Minibinder design against a Mucilaginibacter ribosomal-protein-alanine N-acetyltransferase

The target is ribosomal-protein-alanine N-acetyltransferase from Mucilaginibacter.

Target sequence: MLNLPPYNEFPELQYDNIIMRQISTTDIANIIDICVYDGKWAVTAHDAQEILNKIDKDYQDGNSIHWGIVDIGKNIIVGSCGYYRGFDNDTGEMGFILKSEFRGKGYMLTAVNLAANYGLMDIGLKKVIAITSNRNIKTKNLLSRAGFEIDRVLADEDIQYKYC

Starting binder sequence: SLREEYERLLARYEAGDASEELRREIDRLYDAVQAAMEKRPGRAVQDGDPLAELNREVAILRHAAEQR

Predicted complex (target, then binder):
């Protein structure tokens, strides 16, 4: 049986200088440029608030959990990582995005490992996956370094990776 | 291509075109990019994906043109 959200306390995760915590309304000005949901990008603070409301609804419904990635020394969100498509068949699909100025610095590798381990160990998932385009070389390399392996090839040249 | 259409419309916008016709063309491009995004399985990862990046750029242009 899965330990699904919502939880009494939102789980914060930490490794080294990186904290993964709940994204809140006070983060909105900082996250507009990475705030996307169902293919729709936030352009205004109002857009970003509407996206956070939907994320919170999905969390309260037991269908998602999303963390903001924070460098302790900067005290701002540099990206996000989490599960967003429910947990059918004890499987969690990860989504993640990093602000462009923070790419290539190890933030996402750490965040993906923390979230994947949380899914397996604390939610009780049997399988953690991520899906990316075959043309997205940087994400394919990140997933491989994080311990994912190619699981299957999907339509339209998308690749499903599985965390091992 | 959708990228080529974006570059053409951006150039008109940056040249000062404030016409309703440009706004309608930008809206059509926005709708085309949304349709292309909806056809894709696995929309979880946005970094480094050319279509996702175009989606963001078109959303920004659309908003800017509406404000002009």

Every structure here is a model, and every statement about binding is a prediction drawn from the modeled interface, not a measurement.

The first variant makes the replacement Glu53→Phe in the binder's third helix, where the glutamate only grazes the target's Arg103. The change is predicted to be harmless but no help, and the starting sequence remains the working design. Phenylalanine reaches Arg103 just as faintly, which suggests that a negative charge here contributes little.

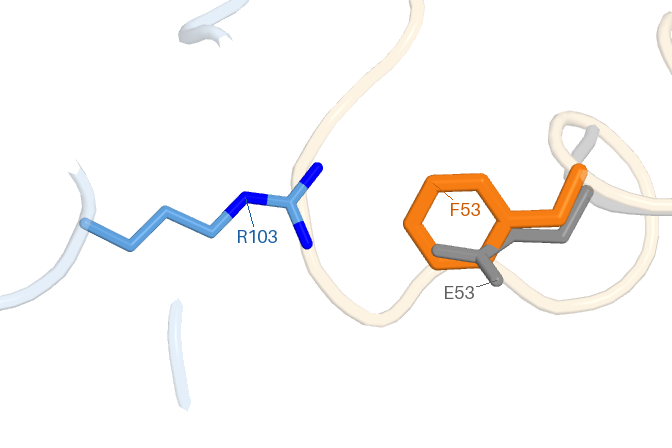
Glu53→Phe beside the target's Arg103, with the old side chain in gray, the new one in orange and target residues in blue. Throughout, dashed lines are the polar contacts of just the one model drawn; a bond that most other predictions lack is treated as absent in the text.

Arg40→Glu reverses a charge in the loop between the binder's second and third helices, where the arginine forms a salt bridge with the target's Asp158. This variant ranks better and becomes the working design. Glu40 has no lasting partner, but the binder's Arg43 now pairs with Asp158 and lies against the target's Ile131, while the backbone of binder Ala44 trades a hydrogen bond with the target's Phe96 for one with Glu93. The benefit may come from this resettling of the loop more than from the glutamate itself.

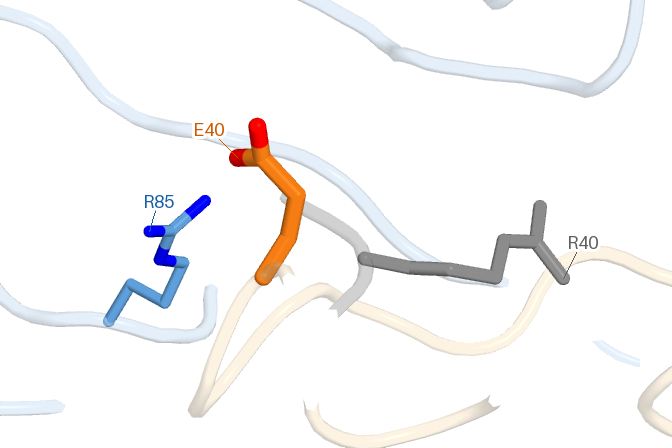
Arg40→Glu near the target's Arg85, with the old binder superimposed on the new pose.

Further along the loop comes Val45→Tyr. The valine rests against the target's Val36, and its backbone hydrogen-bonds to that of the target's Phe96. Computed binding goes down. Tyrosine keeps those contacts and adds the target's Tyr37, Tyr84 and Gly95, but binder Ala44 loses its hold on Tyr84 and Glu93, and binder Arg43 leaves Ile131. The ring seems to win its extra contacts by displacing its neighbors.

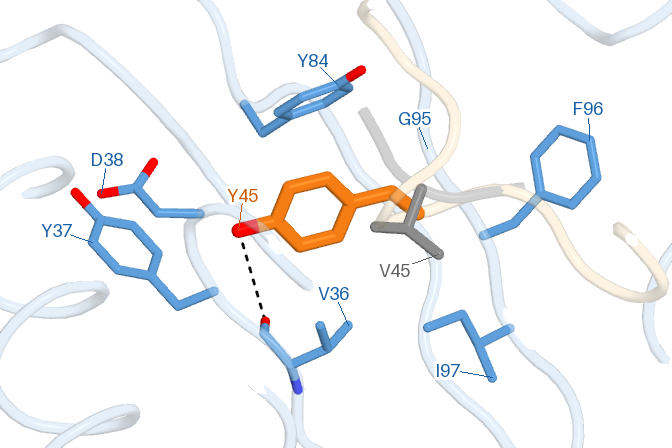
Val45→Tyr among the target's Val36, Tyr37, Tyr84, Gly95 and Phe96.

Pro50→Asn alters a residue near the start of the binder's third helix that just brushes the target's Arg135 and Asn136. The variant ranks far worse, and the model cannot place it on the target with confidence. Such faint contacts do not explain so large a loss. Proline's rigid backbone may help to start the helix and steady the preceding loop.

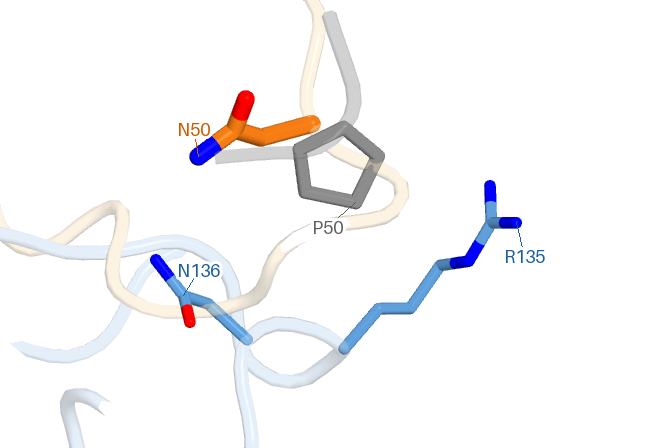
Pro50→Asn near the target's Arg135 and Asn136, with the variant overlaid on the earlier design's pose.

His63→Met lies toward the far end of that helix, where the histidine leans on the target's Val43. The replacement is predicted to be very harmful and leaves no reliable bound arrangement to inspect. Methionine might seem a natural partner for valine, but the histidine's flat shape or polarity may matter more here than added hydrophobicity.

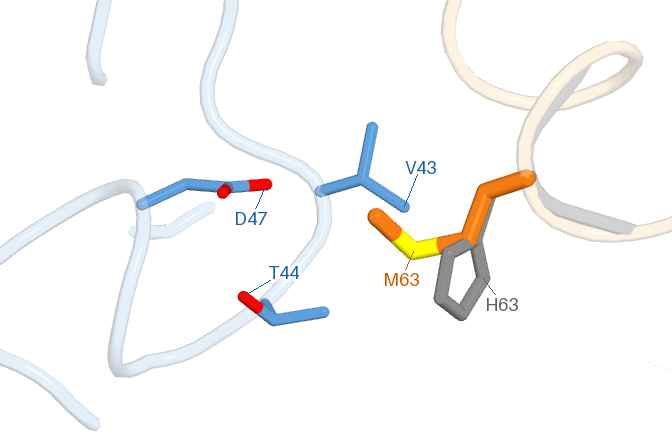
His63→Met near the target's Val43, Thr44 and Asp47, with the variant overlaid on the earlier design's pose.

Back in the binder's loop, Ala44→Met replaces a small residue that nestles against the target's Tyr84 and Glu93 and hydrogen-bonds to Glu93 through its backbone. The variant underperforms in silico, and its position on the target is uncertain. A plausible reading is that a long side chain does not fit where the loop runs so close to the target.

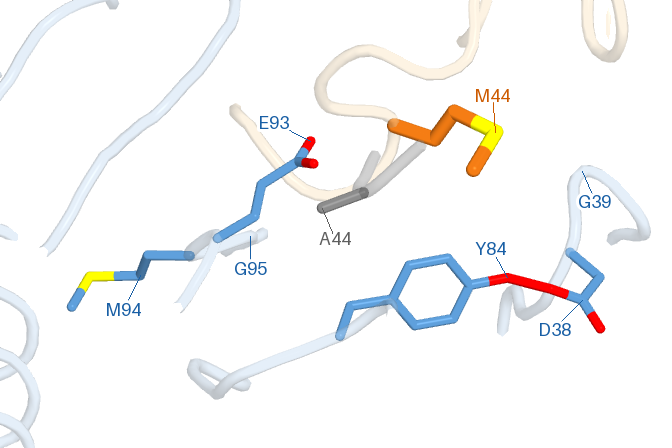
Ala44→Met near the target's Tyr84, Glu93, Met94 and Gly95, with the variant overlaid on the earlier design's pose.

Pro50→Val revisits the binder proline that lightly touches the target's Arg135 and Asn136. It ranks worse than the working design. Valine makes no consistent contact, and the loop shifts: binder Val45 loses the target's Val36 and its backbone bond to Phe96, though it now lies against Phe96, and binder Gln46 loses its hydrogen bond to the target's Met94. Since both a polar and a hydrophobic substitute fall short, proline's effect on the backbone is the likelier explanation.

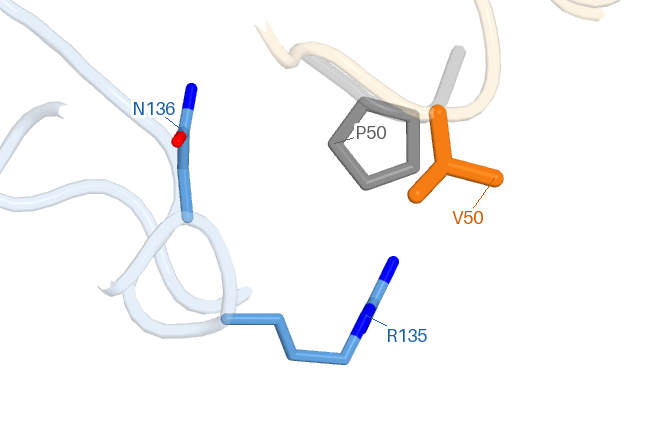
Pro50→Val beside the target's Arg135 and Asn136.

Ala52→Leu enlarges a residue in the binder's third helix whose only contact is a backbone hydrogen bond to the target's Trp41. Computed binding goes up sharply, and this becomes the working design, now carrying Glu40 and Leu52. Leucine keeps the hydrogen bond and settles against the target's Val36 and Trp41. It probably covers a hydrophobic patch that alanine is too short to reach.

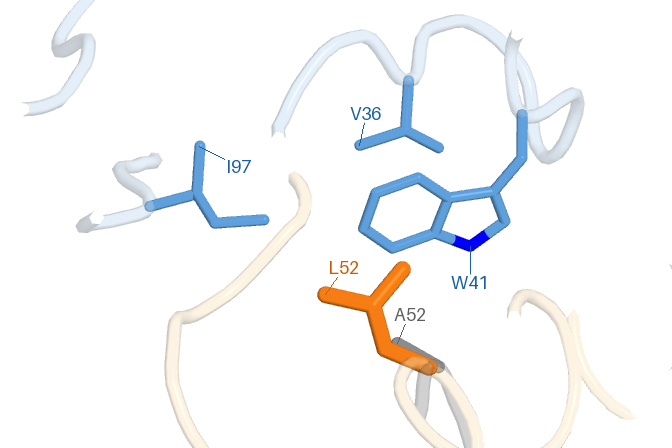
Ala52→Leu among the target's Val36, Trp41 and Ile97.

Next door, Glu53→Ser shortens the binder side chain that skims the target's Arg103. The variant ranks far worse. Serine has no persistent contact with the target, but that small difference hardly accounts for the result. Phenylalanine was tolerated here on the starting design, so lost charge is an unlikely cause; serine's small size or weaker preference for helices fits both variants better.

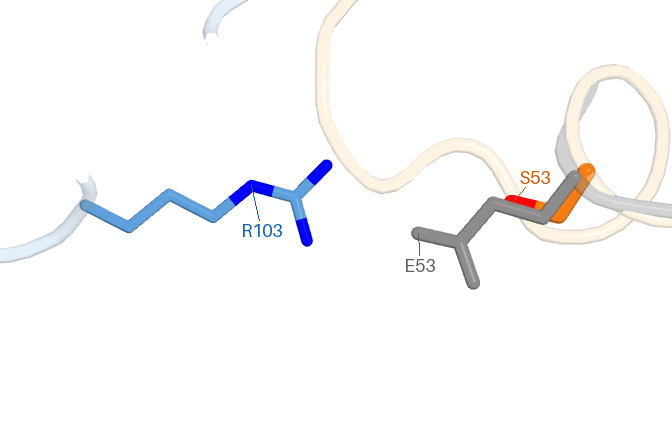
Glu53→Ser beside the target's Arg103.

Leu52→Met exchanges one hydrophobic side chain for another where the binder's leucine meets the target's Val36 and Trp41. It underperforms by a wide margin in silico. Methionine touches the same residues and keeps the backbone bond to Trp41, but the working design's salt bridges from binder Lys39 to the target's Asp158 and from binder Glu40 to the target's Arg85 are gone. The local contacts do not explain the drop, though branched leucine may seat the helix more firmly than flexible methionine.

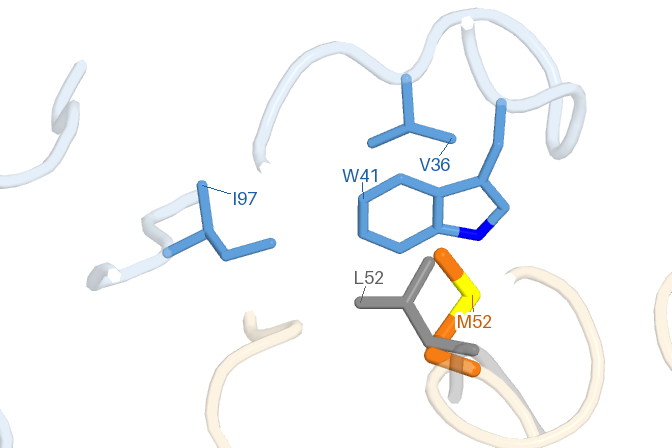
Leu52→Met among the target's Val36, Trp41 and Ile97.

Arg43→Lys keeps a positive charge in the binder's loop, where the arginine forms a salt bridge with the target's Asp158 while lying against the like-charged Arg85. Computed binding is essentially unchanged, and the working design keeps its arginine. Lysine retains the salt bridge and the contact with Arg85, although binder Lys39 lets go of Asp158. Either basic residue appears to serve in this setting.

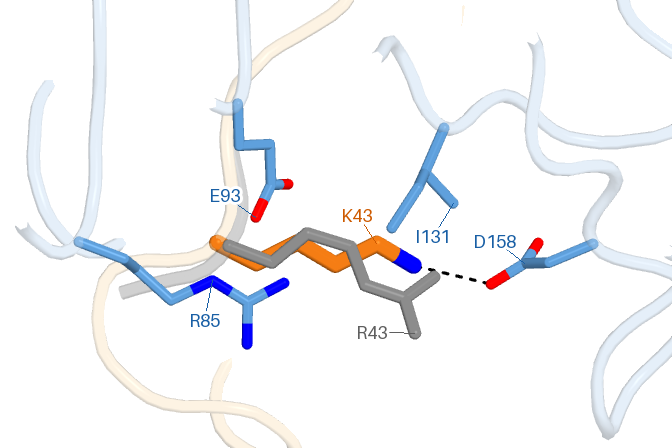
Arg43→Lys among the target's Arg85, Glu93, Ile131 and Asp158.

The next variant combines Lys39→Arg and His63→Gln. The lysine, at the end of the binder's second helix, pairs with the target's Asp158, and the histidine touches the target's Val43. Together the replacements are predicted to be very harmful. Gln63 still meets Val43, but Arg39 finds no stable partner, binder Glu40 loses its salt bridge to the target's Arg85, and binder Gln34 loses its hydrogen bond to the target's Gly39. The loss cannot be assigned to either replacement, though it agrees with the earlier sensitivity at position 63.

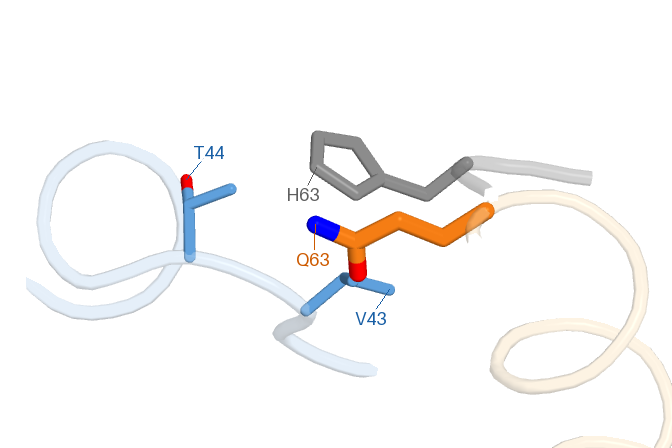
His63→Gln beside the target's Val43 and Thr44.

Arg43→Glu and Ala44→Glu place adjacent acids in the binder's loop. The arginine touches the target's Arg85 and bridges to Asp158, while the alanine sits against the target's Tyr84 and Glu93. Computed binding goes down steeply. Glu44 gains a salt bridge with Arg85, but it also lies close to the acidic Glu93 and loses the backbone bond to it, and Glu43 faces the acidic Asp158. Charge repulsion probably outweighs the new pairing, with crowding at position 44 another possibility; the share of each replacement is unknown.

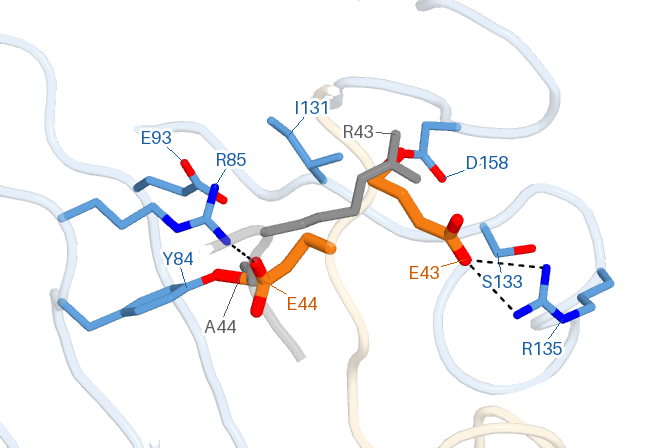
Arg43→Glu and Ala44→Glu near the target's Tyr84, Arg85, Glu93 and Asp158, with the old binder superimposed on the new pose.

In the binder's third helix, Asn55→Tyr replaces a residue that hydrogen-bonds to the backbone of the target's Gly39 and rests on Trp41. This variant ranks far worse. Tyrosine touches the target's Trp41 and Val43 but gives up the bond to Gly39. The binder's Gln34 loses its own bond to Gly39, and the salt bridges of binder Lys39 and Glu40 disappear. A compact amide seems to suit this exposed target backbone better than a bulky ring.

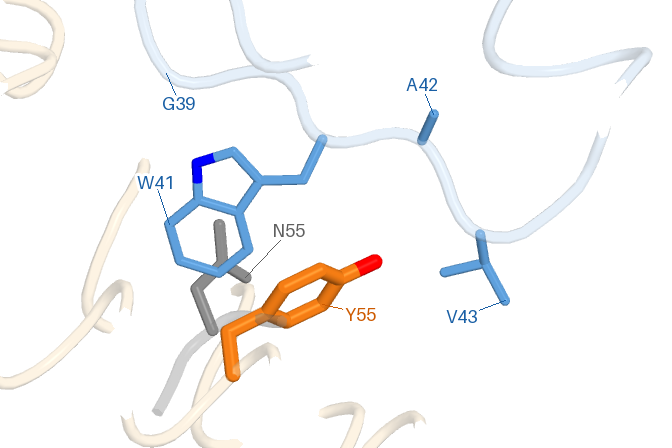
Asn55→Tyr among the target's Gly39, Trp41, Ala42 and Val43.

Glu40→Arg and Arg43→Lys then change the binder's loop together. The glutamate forms a salt bridge with the target's Arg85, and the arginine lies against Arg85 while pairing with the target's Asp158. The variant outperforms the working design in silico and takes its place, with Leu52 retained. Arg40 takes over the salt bridge to Asp158 from binder residues 39 and 43, binder Pro41 settles against the target's Leu154 and Asp158, and Lys43 makes a backbone hydrogen bond to the target's Glu93 with no like-charge approach to Arg85. Lys43 alone made no difference, so the gain seems to need Arg40, by itself or in combination. Because removing Arg40 helped earlier, its value probably depends on the residues around it.

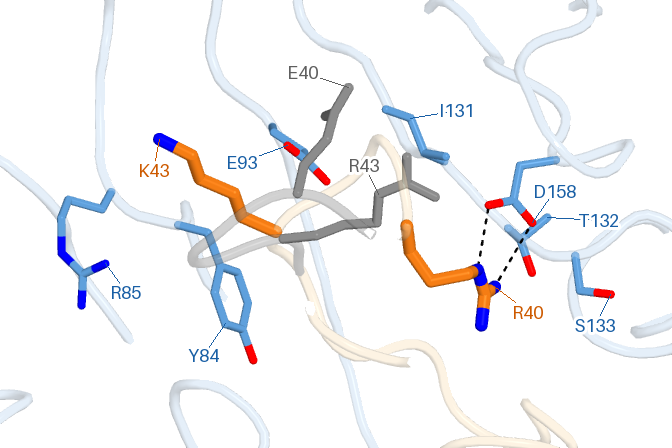
Glu40→Arg and Arg43→Lys near the target's Arg85, Glu93, Ile131 and Asp158.

Ala44→Gly removes the binder methyl group that touches the target's Tyr84 and Glu93. The variant ranks about the same, and the working design keeps alanine. Glycine gives up that packing but preserves the backbone hydrogen bond to Glu93. Set beside the methionine and glutamate variants, this suggests that staying small matters more here than the methyl contact.

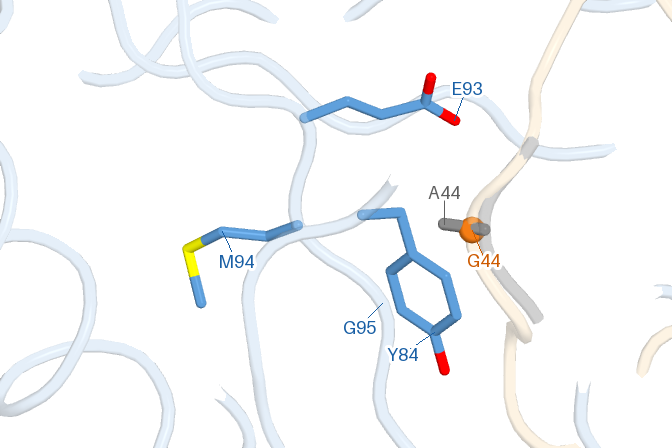
Ala44→Gly among the target's Tyr84, Glu93, Met94 and Gly95.

The best design overall is the working design with Arg40 restored, differing from the start only by Arg43→Lys and Ala52→Leu. It ranks far better than the starting design, and its interface is modeled with confidence.

Final binder sequence: SLREEYERLLARYEAGDASEELRREIDRLYDAVQAAMEKRPGKAVQDGDPLLELNREVAILRHAAEQR

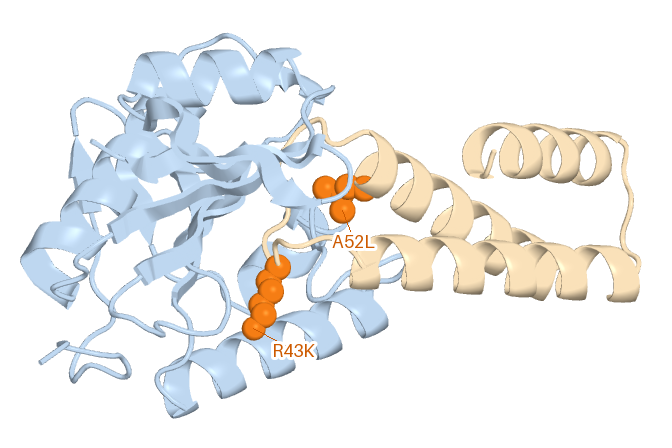
The final complex, with the target in pale blue, the binder in pale orange and the side chains that differ from the start as orange spheres.

Against this target, the predictions favor a closely fitted binder loop backed by a helix. In the loop, they favor Arg40 with Lys43, the arginine pairing with the target's Asp158, then alanine or glycine at 44 beside the target's Glu93, and a compact valine at 45 against the target's Val36. The binder's Gln46 and Asp47 were never varied but look central in the model. Gln46 hydrogen-bonds to the backbone of the target's Met94 and Ile131, while Asp47 bonds to the target's Phe96, Leu98, Asn136 and Thr139 and forms a salt bridge with Arg103.

In the binder's third helix, the clearest predicted gain is leucine at 52, against the target's Val36 and Trp41. The predictions also favor Pro50, Asn55 for its bond to the target's Gly39, and His63 against the target's Val43. They disfavor bulk at binder positions 44, 45 and 55, paired acids at 43 and 44, serine at 53, and methionine in place of Leu52 or His63.